# Designing a minibinder for daf-41

The target is the CS domain of the co-chaperone daf-41 from Caenorhabditis elegans.

Target sequence: AKQPTVLWAQRESLVYLTIEVDEAKIEELKGEGNKLHFQGSSKTDKYEATLEFFDEIDPASVKHTGSSTRVVEITVQKKTPAWWPRLL

Starting binder: GSHYTRAEIASRILIDGSRAIVRLFDANTRMWVRITGIVRIDEDGNPEVIVIDDDGEPLIVYNNRVQ

The two are predicted to dock like this:
């Protein structure tokens, strides 16, 4: 499985993730502790990523908020609101 | 605010202390909103753009890819 490119943005309480997988079929999207597990596929490839975030998240908050032809859009709430100095 | 699902830096050149454009995708209208923010270089040398959205809420957008 390939590792996808991930872009990010943050608010004090929230992280935005953009995962670059063409026309993705999401097969797994699960948070635990400070980690997010993603599995998905395009027409030609399978993708897998485990993101180990700077700090803990709320796993129940992990939300697939949208998709386009090029990306999967995800939001996740931080367990403790704070500005992170880095994603991972 | 709460209707934005995606945030990306739209400007190509990011100079510390200068202005840059961020685009936010509004899931309700399904349109991109462009907002001018301020570029800062973080402690690790990575550029970030600090913006205040239409609801007055701050966010920080990055151009460095992870993985």

All structures here are computed, so every effect on binding is a prediction rather than a measurement.

## Design 1

With the starting binder as the reference, what follows from mutating its alanine 7 to phenylalanine, tyrosine 62 to methionine and glutamine 67 to leucine?

The design is predicted to bind worse and is dropped. Binder Met62 keeps the backbone pairing with target Trp8 but loses tyrosine's packing against target Ala9 and hydrogen bond to Gln10. The salt bridge from binder Arg6 to target Glu73 also breaks. New contacts, including binder Phe7 against target Ala9 and Tyr16, apparently cannot compensate.

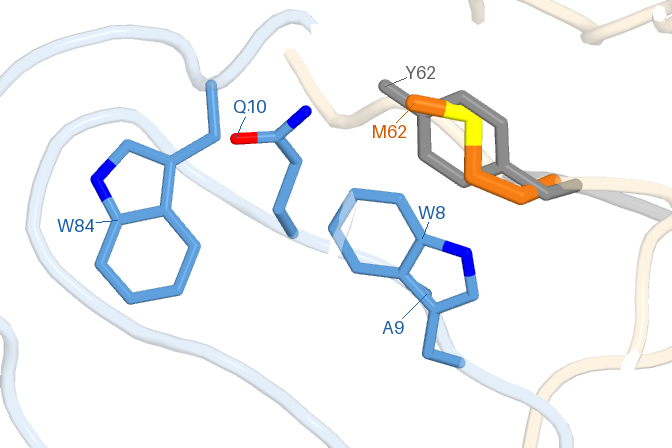
Tyrosine 62 to methionine, with the old side chain gray, the new one orange, and target Trp8, Ala9 and Gln10 blue. In every panel, a dashed line is a polar contact in that particular model; the description keeps to bonds found in a majority of the models.

## Design 2

What if the binder takes threonine 5 to isoleucine, arginine 6 to tyrosine and glutamate 57 to tyrosine?

A far weaker binder is expected, so the reference stands. Target Glu73 loses both its hydrogen bond from binder Thr5 and its salt bridge from binder Arg6. Tyrosine at position 6 rests against target Thr18 and Glu73 but offers no positive charge, a plausible cause of the decline.

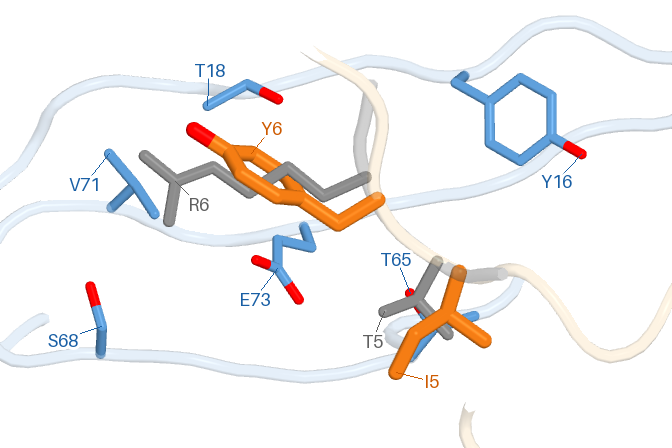
Arginine 6 to tyrosine and threonine 5 to isoleucine, near target Thr18, Thr65 and Glu73.

## Design 3

How does the binder respond to threonine 5 to alanine with tyrosine 62 to histidine?

It is predicted to bind slightly better and becomes the reference. Binder His62, another polar aromatic residue, preserves tyrosine's contacts with target Trp8, Ala9 and Gln10, while binder Asn64 gains a hydrogen bond to Trp8. Binder Ala5 gives up the hydrogen bond to target Glu73, suggesting that this bond is dispensable. Neither mutation can be credited alone.

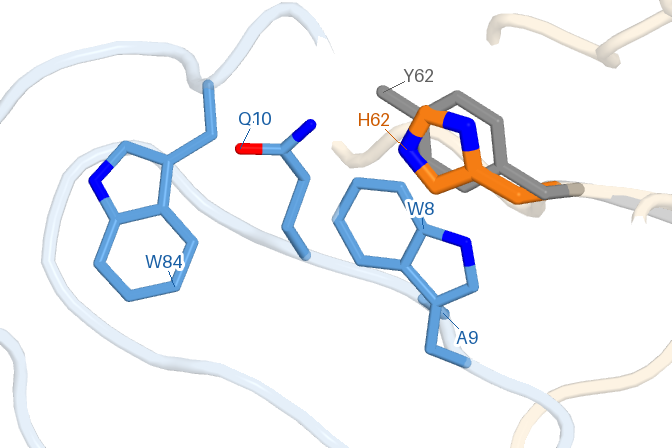
Tyrosine 62 to histidine, beside target Trp8, Ala9 and Gln10.

## Design 4

What comes of two mutations in the binder's loops, isoleucine 15 to valine and asparagine 63 to alanine?

The design is predicted to bind more tightly, and both mutations carry forward. Neither position touches the target steadily before or after, so the contacts do not explain the gain.

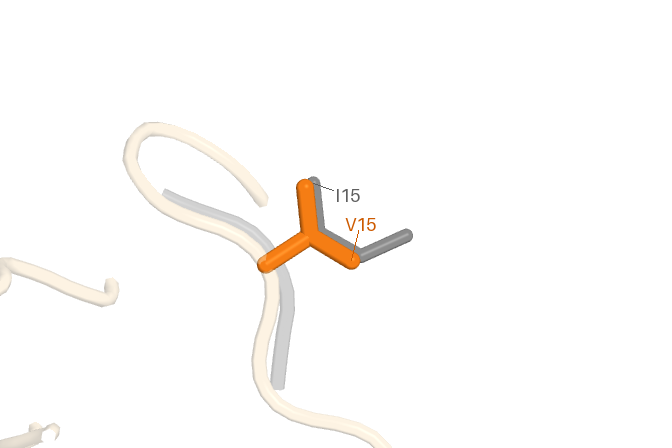
Isoleucine 15 to valine, with no target residue near enough to draw.

## Design 5

How does the binder fare with glutamate 57 to tryptophan, valine 61 to phenylalanine and valine 66 to glutamate?

It is predicted to bind more weakly, leaving the reference in place. Binder Trp57 forfeits a salt bridge to target Arg11, and binder Phe61 finds no partner beyond target Ala9. Binder Glu66 keeps its backbone bond to target Val6 but puts a charge beside Val6 and Leu88, probably a poor match for these hydrophobic residues.

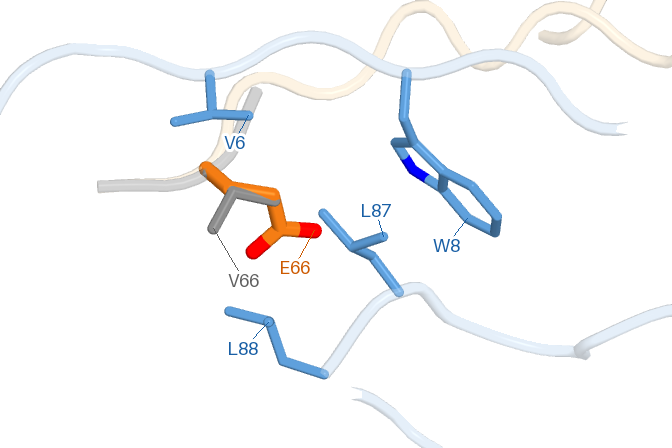
Valine 66 to glutamate, among target Val6, Leu87 and Leu88.

## Design 6

What do phenylalanine 25 to leucine and glutamate 48 to leucine do in the binder's second and fourth strands?

The pair is predicted to bind far worse and is discarded. Neither original residue has a stable target contact, and the mutant cannot be placed reliably on the target, so contacts offer no explanation.

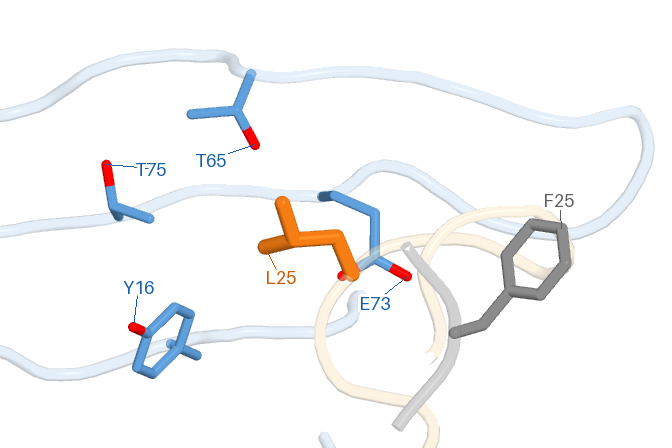
Phenylalanine 25 to leucine, with the old binder overlaid on the new pose near target Tyr16, Thr65 and Glu73.

## Design 7

What if the binder's phenylalanine 25 to leucine comes with valine 33 to glutamate and isoleucine 35 to leucine?

This combination is expected to be a stronger binder and becomes the reference. Binder Leu25 only grazes target Glu73, and positions 33 and 35 make no lasting contact. However, binder Arg30 now forms a salt bridge with target Glu73 and a hydrogen bond to the Ser67 backbone, while binder Tyr4 settles against target Tyr16. The benefit may therefore be indirect. The result also casts suspicion on glutamate 48 to leucine in design 6.

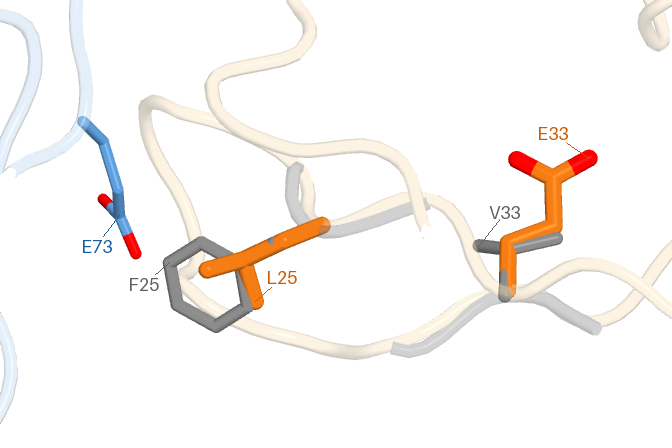
Phenylalanine 25 to leucine and valine 33 to glutamate, with target Glu73.

## Design 8

What is the effect of glycine 1 to glutamate and arginine 65 to phenylalanine, at the binder's two ends?

Weaker binding is predicted, and neither is kept. Binder Phe65 still lies against target Thr5 and Leu7 but cannot reproduce arginine's salt bridge to Glu20. That loss may outweigh what binder Glu1 gains with target Arg11, Ser13 and Tyr16, including a salt bridge of its own.

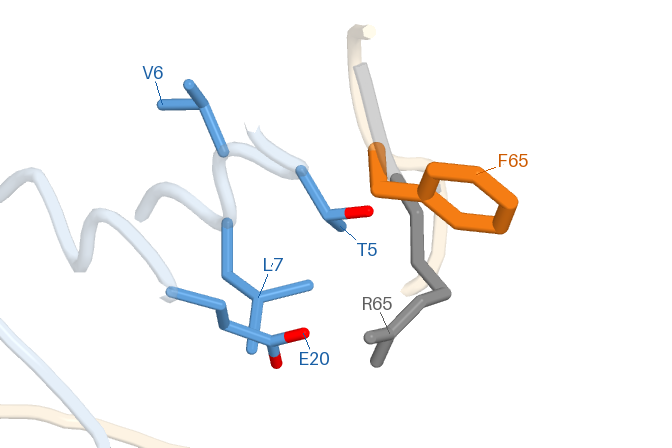
Arginine 65 to phenylalanine, beside target Thr5, Leu7 and Glu20.

## Design 9

Where do arginine 6 to histidine and isoleucine 60 to threonine leave the binder?

It is predicted to bind far more weakly, so the reference holds. Binder His6 hydrogen-bonds to target Glu73 but, being shorter and mostly neutral, loses the salt bridge and the contact with Val71. Binder Thr60 still pairs with the backbone of target Gln10 and touches Trp83, though it offers that ring less hydrophobic surface. Either change could be responsible.

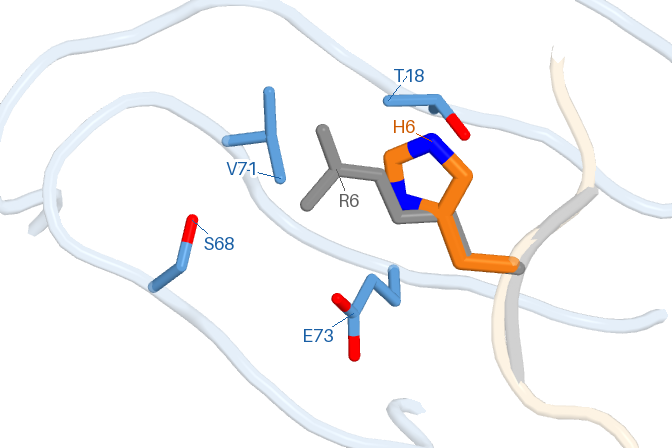
Arginine 6 to histidine, near target Thr18, Val71 and Glu73.

## Design 10

What happens when the binder combines alanine 5 to glutamine, leucine 25 to phenylalanine and glutamate 48 to arginine?

The design is expected to be a weaker binder and is set aside. Binder Gln5 reaches target Thr65 and hydrogen-bonds to Glu73, but the contacts that binder Arg30 and Tyr4 gained in design 7 vanish. This fits a role for binder Leu25 in permitting them, without isolating it.

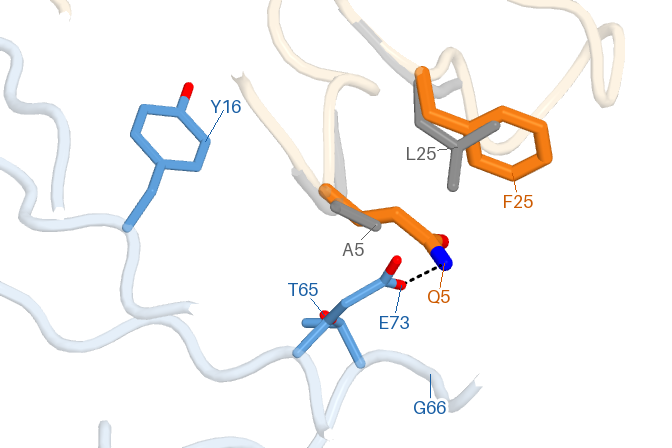
Alanine 5 to glutamine and leucine 25 to phenylalanine, near target Tyr16, Thr65 and Glu73.

## Design 11

How do proline 58 to lysine and asparagine 64 to proline affect the binder?

Far worse binding is predicted, and the reference remains. Binder Lys58 stays against target Trp83 but loses the backbone hydrogen bond to Arg11. Binder Pro64 trades a hydrogen bond to target Trp8 for contact with Leu7, and neighboring binder Arg65 lets go of target Thr5, Leu7 and Glu20. Proline's restricted backbone may redirect this loop.

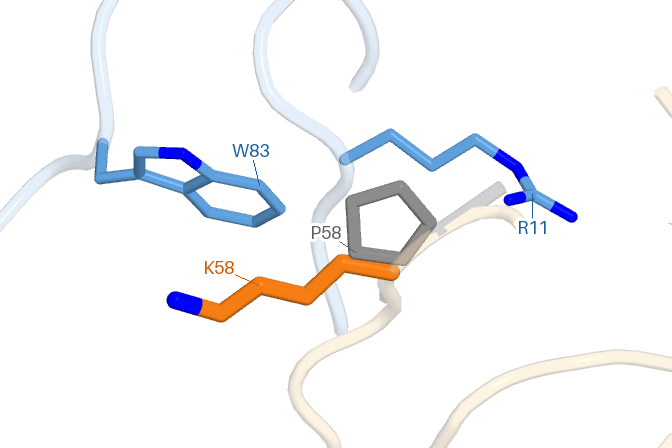
Proline 58 to lysine, with target Arg11 and Trp83.

## Design 12

What if the binder's proline 58 to lysine is paired with serine 2 to leucine?

The design is predicted to bind about as well as the reference, which is retained. Binder Leu2 finds no steady partner. Binder Lys58 again loses the backbone bond to target Arg11, while binder Glu57 gains a salt bridge to that residue. Lysine thus seems tolerable, pointing to proline 64 as the likelier problem in design 11.

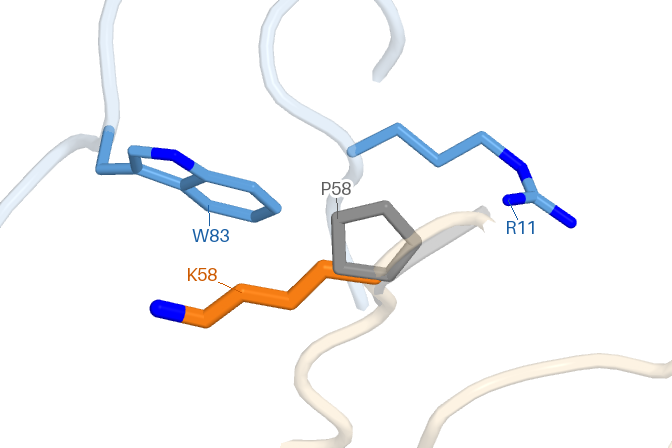
Proline 58 to lysine, beside target Arg11 and Trp83.

## Design 13

What results from glycine 1 to glutamine, arginine 6 to lysine and valine 66 to glutamate in the binder?

It is expected to be a far weaker binder, and nothing carries forward. Despite its positive charge, binder Lys6 loses the salt bridge to target Glu73 and the contact with Val71, suggesting that arginine's reach and shape matter. Binder Glu66 also places a charge against target Leu87 and Leu88, so the blame may be shared.

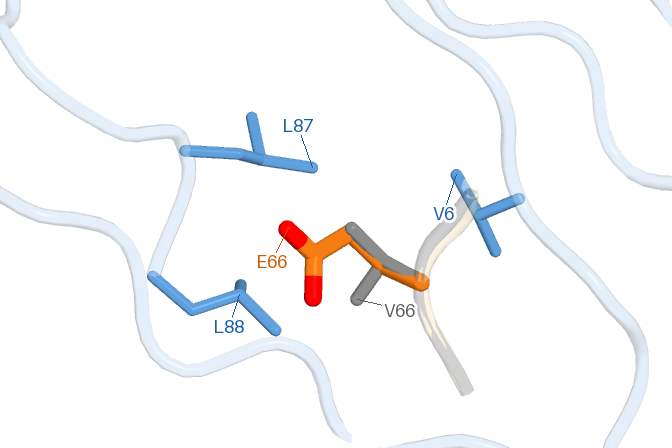
Valine 66 to glutamate, near target Val6, Leu87 and Leu88.

## Design 14

How does a binder with glycine 1 to glutamine and arginine 6 to tryptophan compare?

It is predicted to bind far worse than the reference and is dropped. Binder Trp6 covers target Thr18, Val71 and Glu73 and hydrogen-bonds to Thr18, while binder Gln1 bonds to target Ser13. These additions apparently cannot replace the lost salt bridge to Glu73. Binder Arg30 also loses its bond to target Ser67.

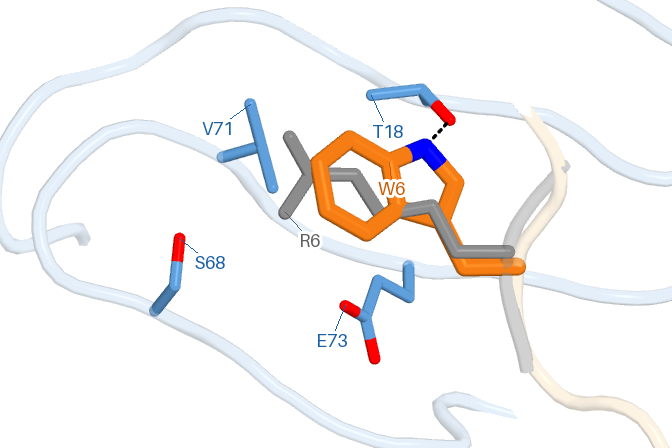
Arginine 6 to tryptophan, among target Thr18, Val71 and Glu73.

## Design 15

What do alanine 5 to threonine and histidine 62 to tyrosine, which restore two starting binder residues, do now?

The design is predicted to bind far more weakly, so binder Ala5 and His62 stay. Binder Thr5 regains its hydrogen bond to target Glu73, and binder Tyr62 keeps histidine's contacts. The losses lie elsewhere: binder Tyr4, Arg30 and Asn64 lose contacts with target Tyr16, Ser67 and Trp8, respectively. The penalty exceeds the slight gain of design 3, suggesting that the pair's effect depends on the mutations adopted since.

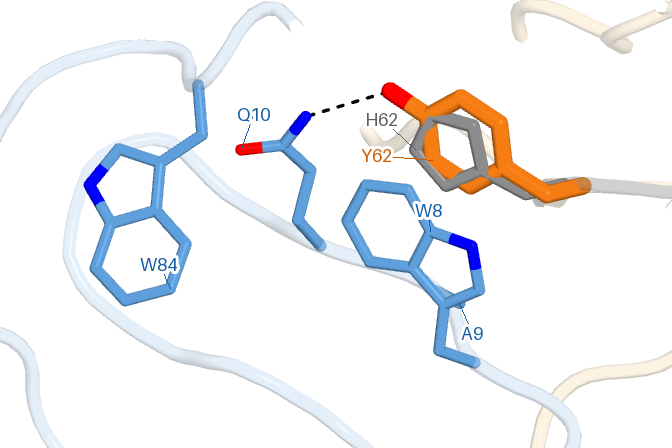
Histidine 62 to tyrosine, beside target Trp8, Ala9 and Gln10.

## Design 16

What follows from serine 2 to leucine and tyrosine 4 to tryptophan near the binder's amino terminus?

Predicted binding is essentially unchanged, and the reference is kept. Binder Trp4 leans on target Tyr16 as tyrosine does, so either ring seems to serve. Binder Leu2 adds contact with target Leu14 without evident benefit.

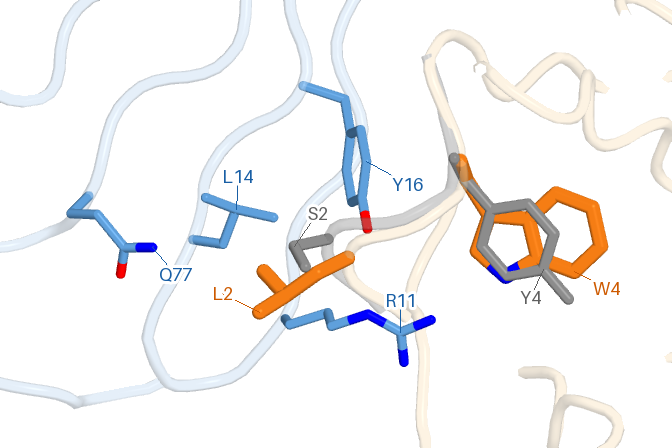
Tyrosine 4 to tryptophan and serine 2 to leucine, near target Leu14 and Tyr16.

## Design 17

How does the binder fare with tyrosine 4 to serine, alanine 5 to arginine and glutamate 43 to phenylalanine?

A slightly weaker binder is expected, and the reference stands. Binder Ser4 still touches target Tyr16, while binder Phe43 has no steady partner. Binder Arg5 bonds to the backbone of target Thr65 and forms a salt bridge with Glu73, but binder Arg30 loses its hold on target Glu73 and Ser67. One arginine may simply be displacing another.

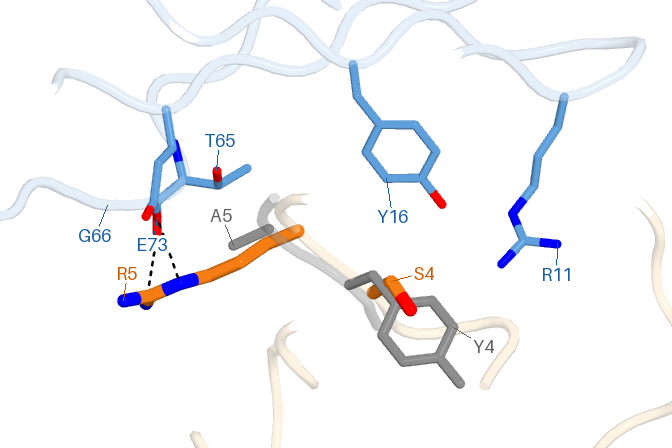
Alanine 5 to arginine and tyrosine 4 to serine, near target Tyr16, Thr65 and Glu73.

## Design 18

What if the binder takes alanine 5 to isoleucine, proline 58 to lysine and leucine 59 to methionine?

It is predicted to bind about equally well, and the mutations are not adopted. Binder Ile5 meets target Thr65, binder Met59 extends to target Tyr16, and binder Glu57 pairs with target Arg11. These gains may balance the lost contacts of binder Tyr4 and Arg30 and the lost backbone bond at position 58.

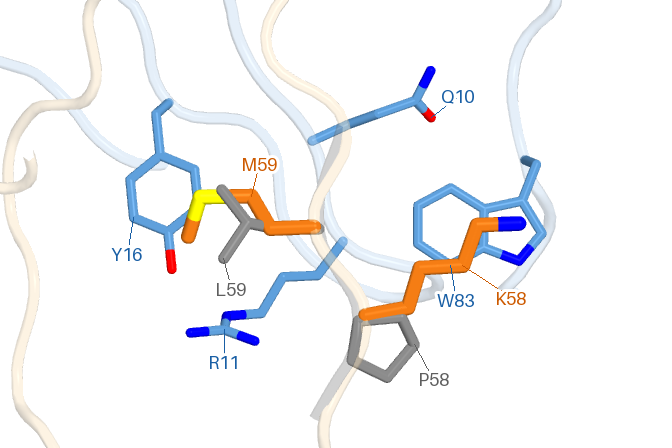
Leucine 59 to methionine and proline 58 to lysine, with target Arg11, Tyr16 and Trp83.

## What the target wants

The best overall is design 7, predicted to bind far better than the starting binder, with a confidently modeled interface. It carries Ala5, Val15, Leu25, Glu33, Leu35, His62 and Ala63.

Final binder: GSHYARAEIASRILVDGSRAIVRLLDANTRMWERLTGIVRIDEDGNPEVIVIDDDGEPLIVHANRVQ

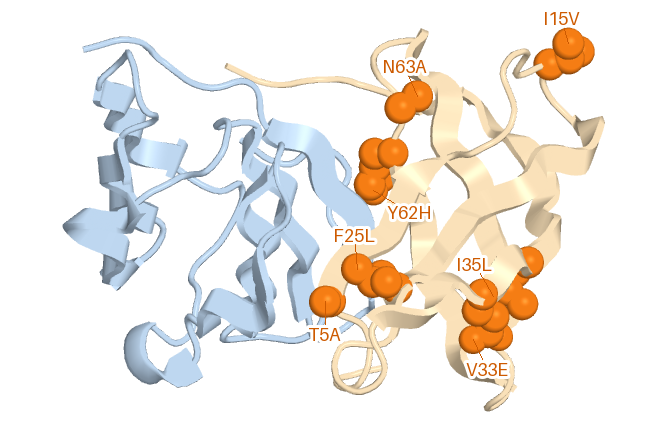
The final complex, with the target pale blue, the binder pale orange and side chains that differ from the start as orange spheres.

The predictions favor a binder whose Ile60, His62 and Val66 pair backbone to backbone with target Gln10, Trp8 and Val6. They lean toward hydrophobic side chains at binder positions 60 and 66, facing target Trp83, Leu87 and Leu88, and a compact polar ring at 62.

Charge pairs flank this strand: binder Arg6 and Arg30 with target Glu73, binder Arg65 with target Glu20, and binder Asp53 with target Arg11. Arginine at binder position 6 has the strongest support, since every design replacing it is predicted to bind far worse, although each carries other mutations. Binder Ala5 and Leu25 may leave room for Arg30, so positions with little direct contact deserve attention too.

With the same caution about combined mutations, the predictions argue against proline at binder position 64, glutamate at 66, replacing Glu48, and polar residues at 5 that may compete for target Glu73. They favor preserving the arginine salt bridges over trading them for aromatic bulk.